Binder recognition of a Bacillaceae isochorismatase

The site on this isochorismatase from Bacillaceae poses a problem of mixed chemistry. Its helices and loops present aromatic and aliphatic side chains close to amides and charges of both signs. A partner has to cover the nonpolar surface without stranding polar groups away from water, and it has to do so with side chains that its own backbone can hold in place. The partner here is a helical minibinder of 71 residues.

Target sequence: MLSDKKAVLFIDVFNTFDFPGGEKLLANTKEILPNWEKLRKKAKENDWPVIFVNDHYGIWQDNFKKIADYCRNEENQEIIDSMMPHEDDYFLLKPKHSAFFQTSLPSLLKELDCNHVIFAGVAGNICVVFSANDAHMREFKLDVPKNCVASNTKEQNEDALRVIETTLSANTDPI

Starting binder sequence: GPTLEDFKAEFDRYEAGEDPDETLERMYDIIDQISEDEAIDMYFEAMKEGDDKLALMVLQSIMYVLERKNN

Folding the sequences together gives this model.
Amino acid sequence: MLSDKKAVLFIDVFNTFDFPGGEKLLANTKEILPNWEKLRKKAKENDWPVIFVNDHYGIWQDNFKKIADYCRNEENQEIIDSMMPHEDDYFLLKPKHSAFFQTSLPSLLKELDCNHVIFAGVAGNICVVFSANDAHMREFKLDVPKNCVASNTKEQNEDALRVIETTLSANTDPI
Amino acid sequence: GPTLEDFKAEFDRYEAGEDPDETLERMYDIIDQISEDEAIDMYFEAMKEGDDKLALMVLQSIMYVLERKNN
């Protein structure tokens, strides 16, 4: 059956937050940043791969430093700087909302022999739901810790987590 | 253009087992007739109404239409 090997997926953590409602998403993301740090530590302790899947912002060179530099500003730099990938982490670009759509993620997860994924990132009600749906349709076992995703509003986040837990059969217990 | 109510009418038929291949294709056609931004707004509308299965069907239809356009 399932190995004890899980993969941790960080969705769109390099983010400008420069859009209508982005200030709210930024504030909500700052609240969960310590939980992202805790999740990365747990992944390190358990030898779980950590995979960043991020919007490209028009920068297709597959270079997280360029994406990070593009996104960084005075208001979000704490998030960007905390979430720089480590040497052993993976970084992928996604063309659309889902981390699985036309990305190397399916092939990478197969190569890593991971059939259980833990989602973290933003926005909970958009890219996270879209990615979790694709993972569910591909028969991955899903964790989406409720304290590791953020949306523009708490209500939108609660709605997303309800769908993820009840309809996509994910474990949403906090880390 | 097509609305969430138009999509829901086909979704309800699909859930009832009425012509499942045709109802599914009509849902895809609805998504294909609108912009990607409009389709995402339809998804948000379904989520706000608390209709979780409808919202996921809109989401899945968006992804299917994107897939077939890129193949």

The binder faces the site with its third and fourth helices. All structures and outcomes here are computed by a predictive model, and none is measured. Each variant is made from, and compared with, the working design, meaning the best one so far.

Variant 1. Three binder residues change: R to K at position 13 in helix 1, E to A at position 22 in helix 2, and Y to T at position 64 in helix 4. None has a steady contact with the target. With these mutations, the starting design is predicted to be outperformed as a binder. The new side chains make no steady contact either, so the interface does not explain the gain, and no single mutation can be credited. All three are carried forward in the working design.

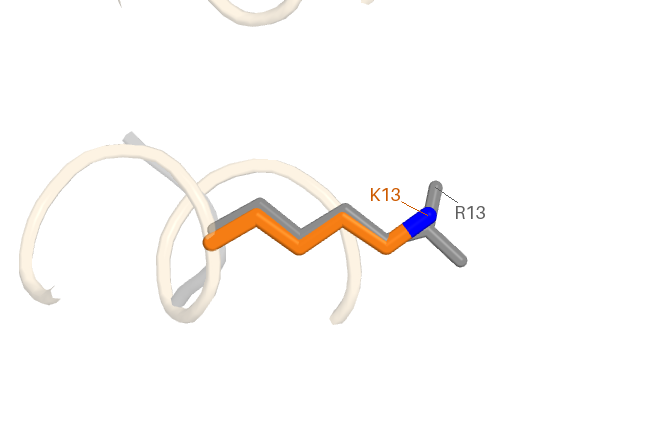
R to K at binder position 13, with no target residue near enough to draw; close-ups show the old side chain in gray, the new one in orange and target residues in blue. Only one of the repeated predictions is pictured each time, with dashes for its possible hydrogen bonds; the text follows the consensus of the predictions, so the two can differ.

Variant 2. Helix 4 receives L to S at position 56, I to M at position 62 and E to G at position 67. L56 rests against the target's V163, T167 and L168, I62 meets its F130, and E67 grazes its F101. The variant is predicted to be strongly affinity-lowering, and the model cannot place it on the target with confidence. Serine offers little nonpolar surface and glycine tends to weaken a helix, so either could contribute, but the effects cannot be separated. The mutations are dropped.

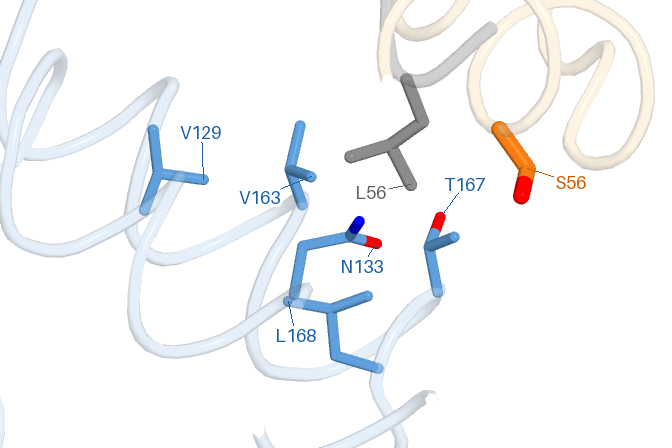
L to S at binder position 56, near target residues V129, N133, V163, T167 and L168.

Variant 3. The mutation is D to N at position 41, a helix 3 residue with no lasting target contact. The modelled outcome is a complex of about the same stability. Asparagine also stays clear of the target, which probably explains why removing the charge matters so little. The working design keeps D41.

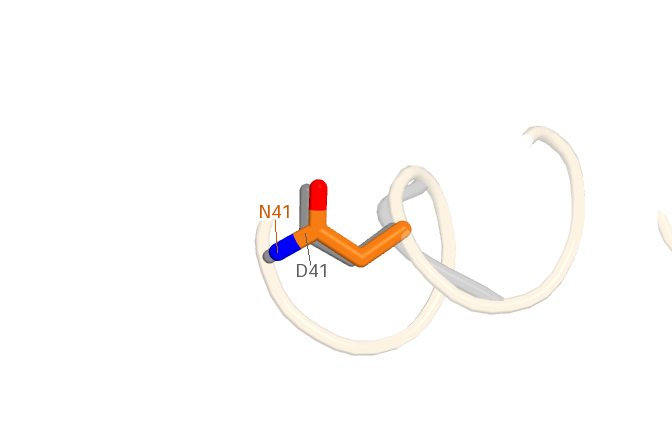
D to N at binder position 41, with no target residue close enough to be drawn.

Variant 4. The mutation is M to L at position 63 in helix 4, where methionine lies against both F101 and F130 of the target. The change sharply lowers predicted affinity. Leucine retains F130 but loses F101. The binder's N70 picks up F101, while its I40, L56 and L66 lose contact with target residues F130, V163 and K96, respectively. The likely reason is shape: a long, flexible thioether can reach both aromatic rings, whereas a shorter, forked side chain cannot. M63 stays.

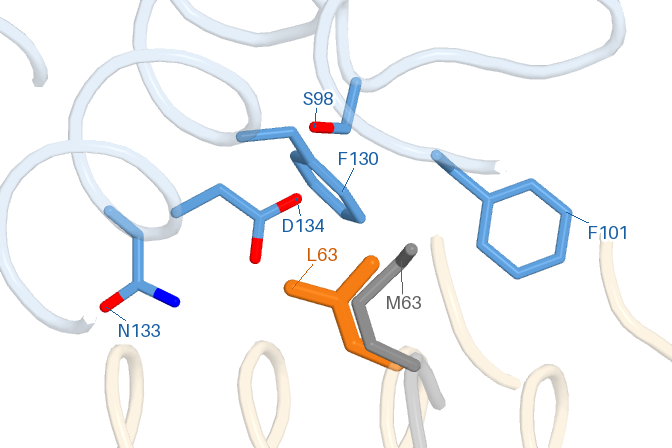
M to L at binder position 63, with target residues S98, F101, F130, N133 and D134.

Variant 5. Helix 2 receives Y to R at position 28, where tyrosine has no steady partner on the target. The working design is expected to be matched as a binder. Arginine finds no partner either, so even this large chemical change appears to lie too far from the interface to register. It is not carried forward.

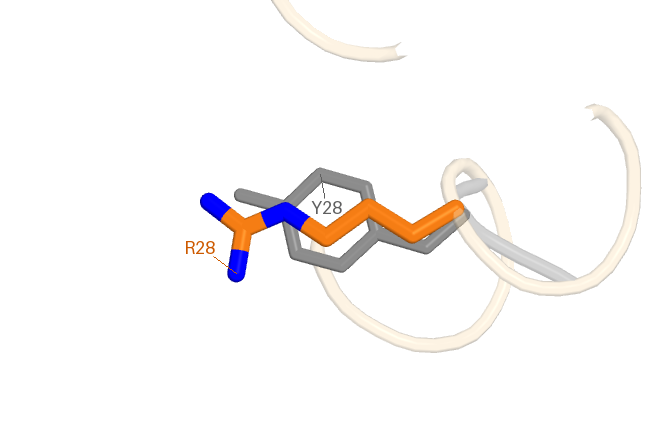
R in place of Y at binder position 28, with no target residue within drawing range.

Variant 6. The mutation is L to I at position 66 in helix 4, where leucine touches the target's K96 and F101. The prediction marks this variant as strongly affinity-lowering. Isoleucine holds F101 but not K96. Elsewhere, the binder's N70 loses a hydrogen bond to target Q102, and its D52 gains packing against target R162. Isoleucine has the same atoms as leucine but branches at the beta carbon, next to the backbone, which plausibly puts its bulk where it cannot reach the lysine. L66 is retained.

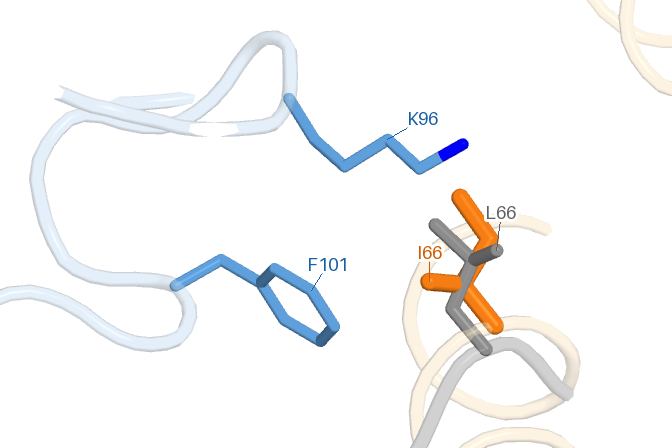
L to I at binder position 66, beside target residues K96 and F101.

Variant 7. The mutations are E to K at position 36 in helix 3, and D to R at position 52 and E to D at position 67 in helix 4. E36 forms a salt bridge with the target's K96. D52 forms one with its R162 and also touches V163, while E67 only brushes F101. The computed outcome is a greatly destabilized complex, with no reliable binding arrangement. The charge reversals would set positive groups against positive groups at both ends of the site, a likely cause, although the individual contributions are unknown. None is kept.

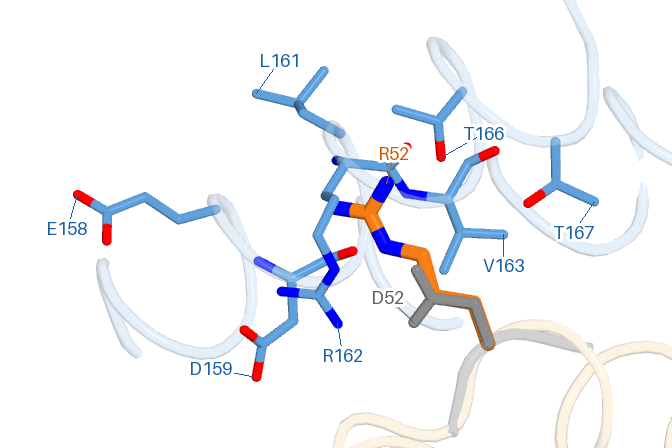
D to R at binder position 52, with the variant laid onto the earlier design's pose near target residues D159, R162, V163 and T166.

Variant 8. The sole mutation is D to V at position 52, replacing the aspartate that pairs with the target's R162 and adjoins V163. This cuts predicted affinity steeply, and the model again settles on no trustworthy pose. Valine might seem a fair neighbor for V163, but it can neither balance the arginine's charge nor accept a hydrogen bond. Together with variant 7, the result suggests that the carboxylate is an anchor. D52 remains.

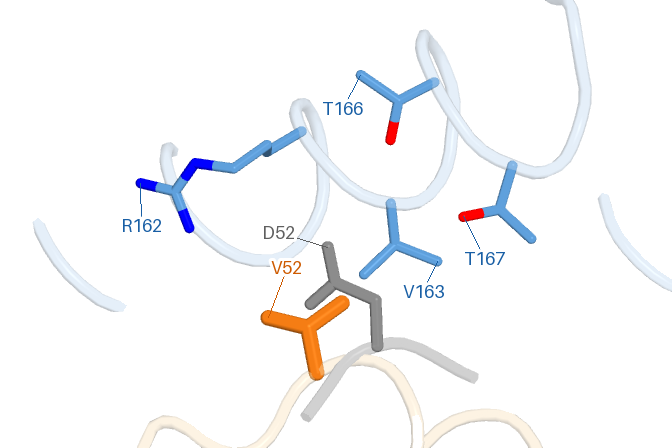
D to V at binder position 52, facing target residues R162, V163, T166 and T167.

Variant 9. The mutation is L to I at position 59 in helix 4, where leucine sits against the target's V129, F130 and N133. With isoleucine here, the working design is predicted to be outperformed. In this model I59 touches only F130, and the binder's Q60 loses its hydrogen bond to target N133, so the contacts do not account for the improvement. A subtly better fit against the ring is one possibility. The same exchange is costly at position 66, a reminder that isomers must be judged site by site. I59 joins the working design.

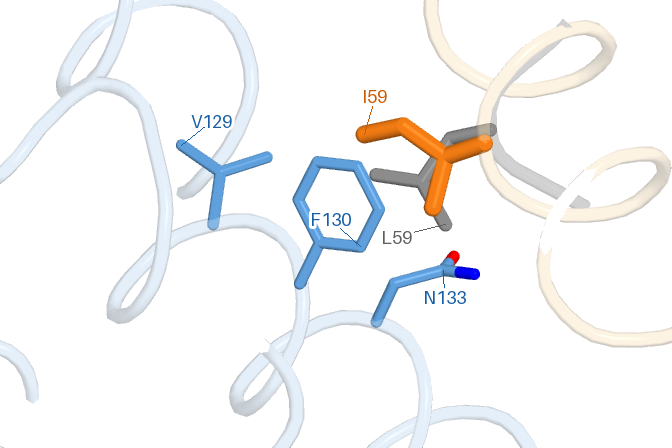
L to I at binder position 59, with target residues V129, F130 and N133.

Variant 10. The mutation is Y to L at position 43 in helix 3. Tyrosine lies against the target's F130 and hydrogen bonds to the backbone of its N125. The variant is computed to be affinity-enhancing. Leucine keeps the F130 contact and gives up the hydrogen bond, and its neighbors adjust. Binder F44 reaches target N125, binder M47 shifts from target D159 to A160, and binder E36 trades its salt bridge with K96 for a hydrogen bond to target H97. The binder's L56 also loses V163. A smaller side chain probably lets helix 3 seat more comfortably, which seems to outweigh the lost polar interactions. L43 is carried forward.

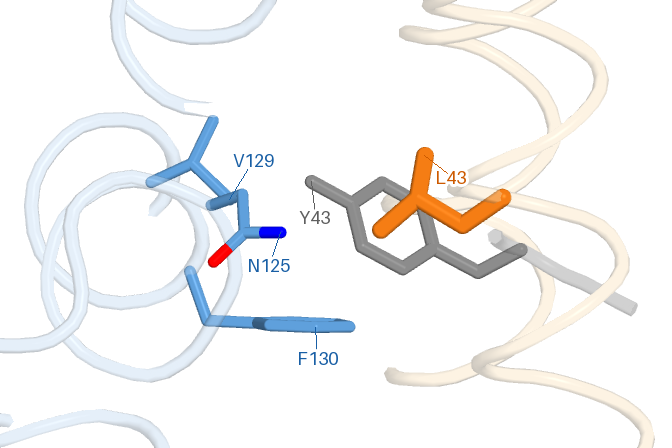
Y to L at binder position 43, near target residues N125, V129 and F130.

Variant 11. The mutations are L to I at position 43, L to K at position 56 and L to Q at position 66. These leucines contact, in order, the target's F130, its T167, and its K96 and F101. The predicted outcome is severe destabilization, with the binder's placement left uncertain. Putting a charge and an amide at nonpolar contact positions would plausibly make them costly to bury. Isoleucine at position 43 cannot be judged separately in this company. The working design is unchanged.

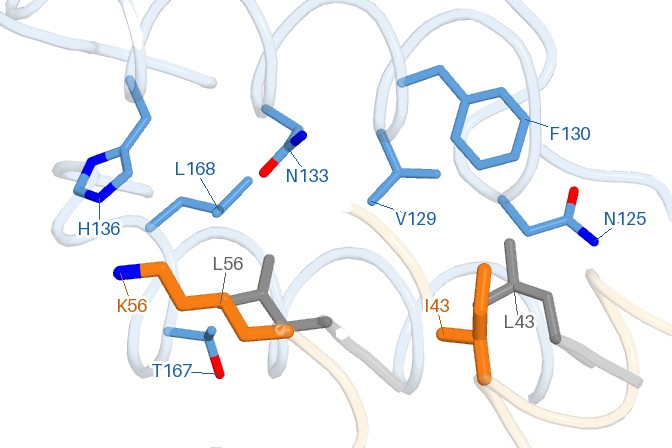
L to K at binder position 56 and L to I at position 43, with target residues including N125, F130, N133, T167 and L168.

Variant 12. The mutation is L to M at position 66, the leucine that spans the target's K96 and F101. It leaves predicted affinity essentially where it was. Methionine preserves both contacts, as isoleucine did not. The position therefore seems to call for a nonpolar side chain with enough reach and no branch next to the backbone. With no gain on offer, L66 stays.

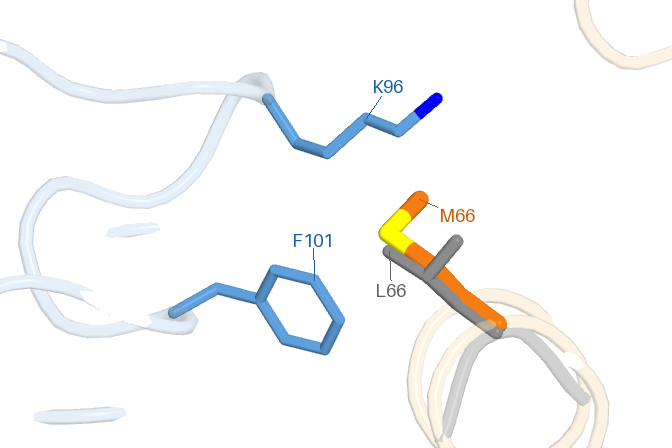
L to M at binder position 66, shown with target residues K96 and F101.

Variant 13. The mutations are F to K at position 44 and M to V at position 47 in helix 3, with L to G at position 56 in helix 4. F44 covers the target's N125 and I126. M47 touches its N125, A160 and V163 and makes a backbone hydrogen bond with R162, while L56 meets T167. The working design is predicted to remain by far the better binder, and the variant cannot be positioned with any confidence. Each mutation removes nonpolar surface, so a combined loss of packing is likely, though none can be singled out. All are discarded.

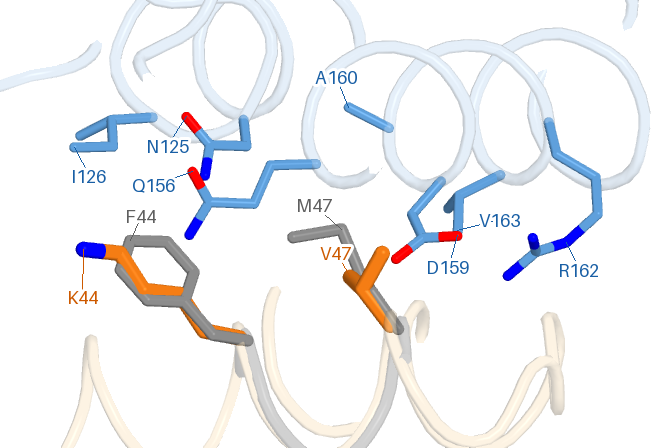
M to V at binder position 47 and F to K at position 44, with the variant superposed on the earlier design's pose near target residues N125, I126, A160, R162 and V163.

Variant 14. The mutations are I to H at position 40 and M to L at position 47 in helix 3, with G to S at position 50 in the following loop. I40 leans on the target's F130, M47 lies among its N125, A160 and V163, and G50 skims its R162. The variant is modelled as strongly affinity-lowering. H40 leaves F130 to touch and hydrogen bond with target H97. L47 keeps V163 and the backbone bond to R162 but exchanges N125 and A160 for D159, and S50 still only skims R162. The binder's D52 loses packing against R162, its A55 loses V163, and its Q60 loses the hydrogen bond to N133, which the working design had regained. The new hydrogen bond apparently cannot repay these losses, though the blame cannot be divided. The mutations are not kept.

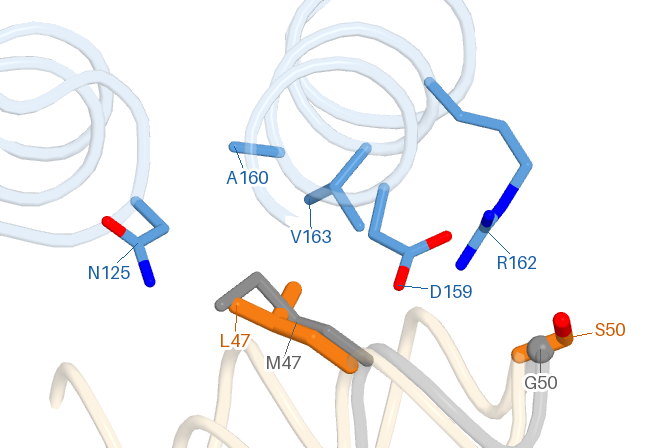
M to L at binder position 47 and G to S at position 50, with target residues N125, D159, A160, R162 and V163.

Variant 15. The mutation is L to I at position 56, where leucine now contacts the target's T167. The computed outcome leaves the complex about as stable as before. Isoleucine reaches V163 and L168 as well as T167, but the binder's A55 loses V163 and its N70 loses F101. The gains and losses may simply offset each other, and either isomer appears to suit this patch. L56 is retained.

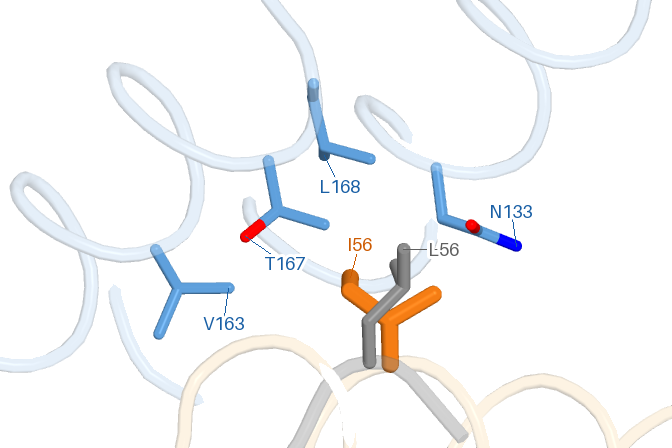
L to I at binder position 56, near target residues N133, V163, T167 and L168.

Variant 16. The mutation is L to F at position 43, where leucine rests on the target's F130. It greatly lowers expected affinity. Phenylalanine touches V129 as well as F130, and binder L56 gains target L168. However, binder I40 moves from F130 to H97, binder D52 loses a hydrogen bond to target T166, and binder E36 reverts from H97 to the K96 salt bridge. Since tyrosine also fares worse than leucine, an aromatic ring here is probably too bulky and displaces its neighbors. L43 stays.

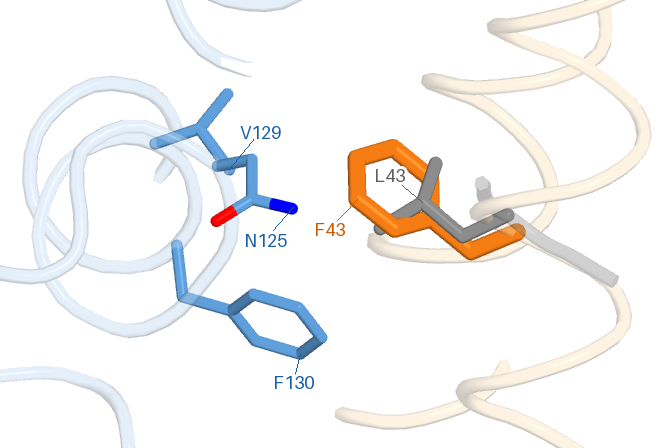
L to F at binder position 43, with target residues N125, V129 and F130.

Variant 17. The mutation is F to L at position 44, where the ring lies over the target's N125 and I126. The variant is predicted to match the working design as a binder. Leucine keeps N125 and loses I126, while the binder's E36 regains its salt bridge with target K96. Aromaticity thus seems dispensable here, at least when a sizable nonpolar side chain remains. F44 is kept.

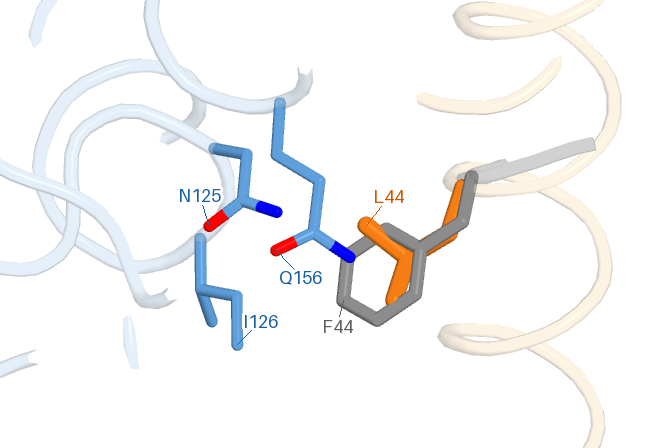
F to L at binder position 44, beside target residues N125, I126 and Q156.

The best design overall is variant 10, which is predicted to bind far better than the starting design. It carries K13, A22, T64, I59 and L43. In its modelled complex, a confident one, I59 touches the target's V129 and N133 as well as F130.

Final binder sequence: GPTLEDFKAEFDKYEAGEDPDATLERMYDIIDQISEDEAIDMLFEAMKEGDDKLALMVIQSIMTVLERKNN

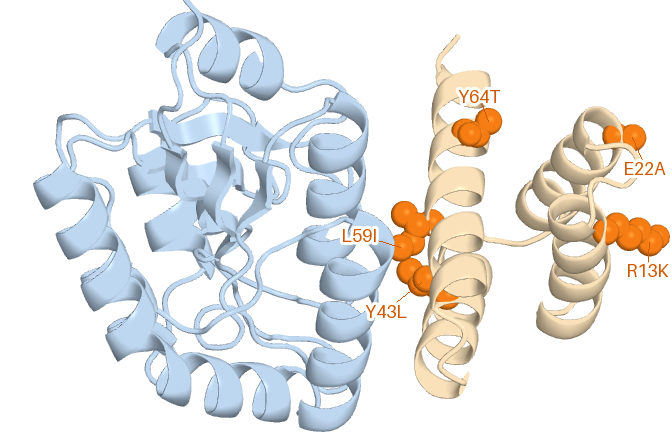
The whole final complex, with the target in pale blue, the binder in pale orange and the side chains that differ from the start as orange spheres.

The predictions favor a closely fitted nonpolar face centered on the target's F130, supplied by the binder's I40, L43, I59, I62 and M63. They prefer leucine to an aromatic ring at position 43, isoleucine to leucine at 59, and methionine to leucine at 63, where the side chain also reaches target F101. Position 66 accepts leucine or methionine against target K96 and F101, position 56 accepts leucine or isoleucine against T167, and position 44 accepts phenylalanine or leucine against N125. M47 fits beside target A160 and V163, although it is never varied alone.

Among polar contacts, the predictions most clearly favor aspartate at binder position 52, paired with the target's R162 and T166. The binder's E36 and Q60 add bonds to target H97 and N133 that come and go among the variants. The predictions argue against removing the charge at position 52 and against beta branching at 66. On the weaker evidence of combined mutations, they also disfavor positive charges facing target K96 and R162, and small or polar residues in the nonpolar face.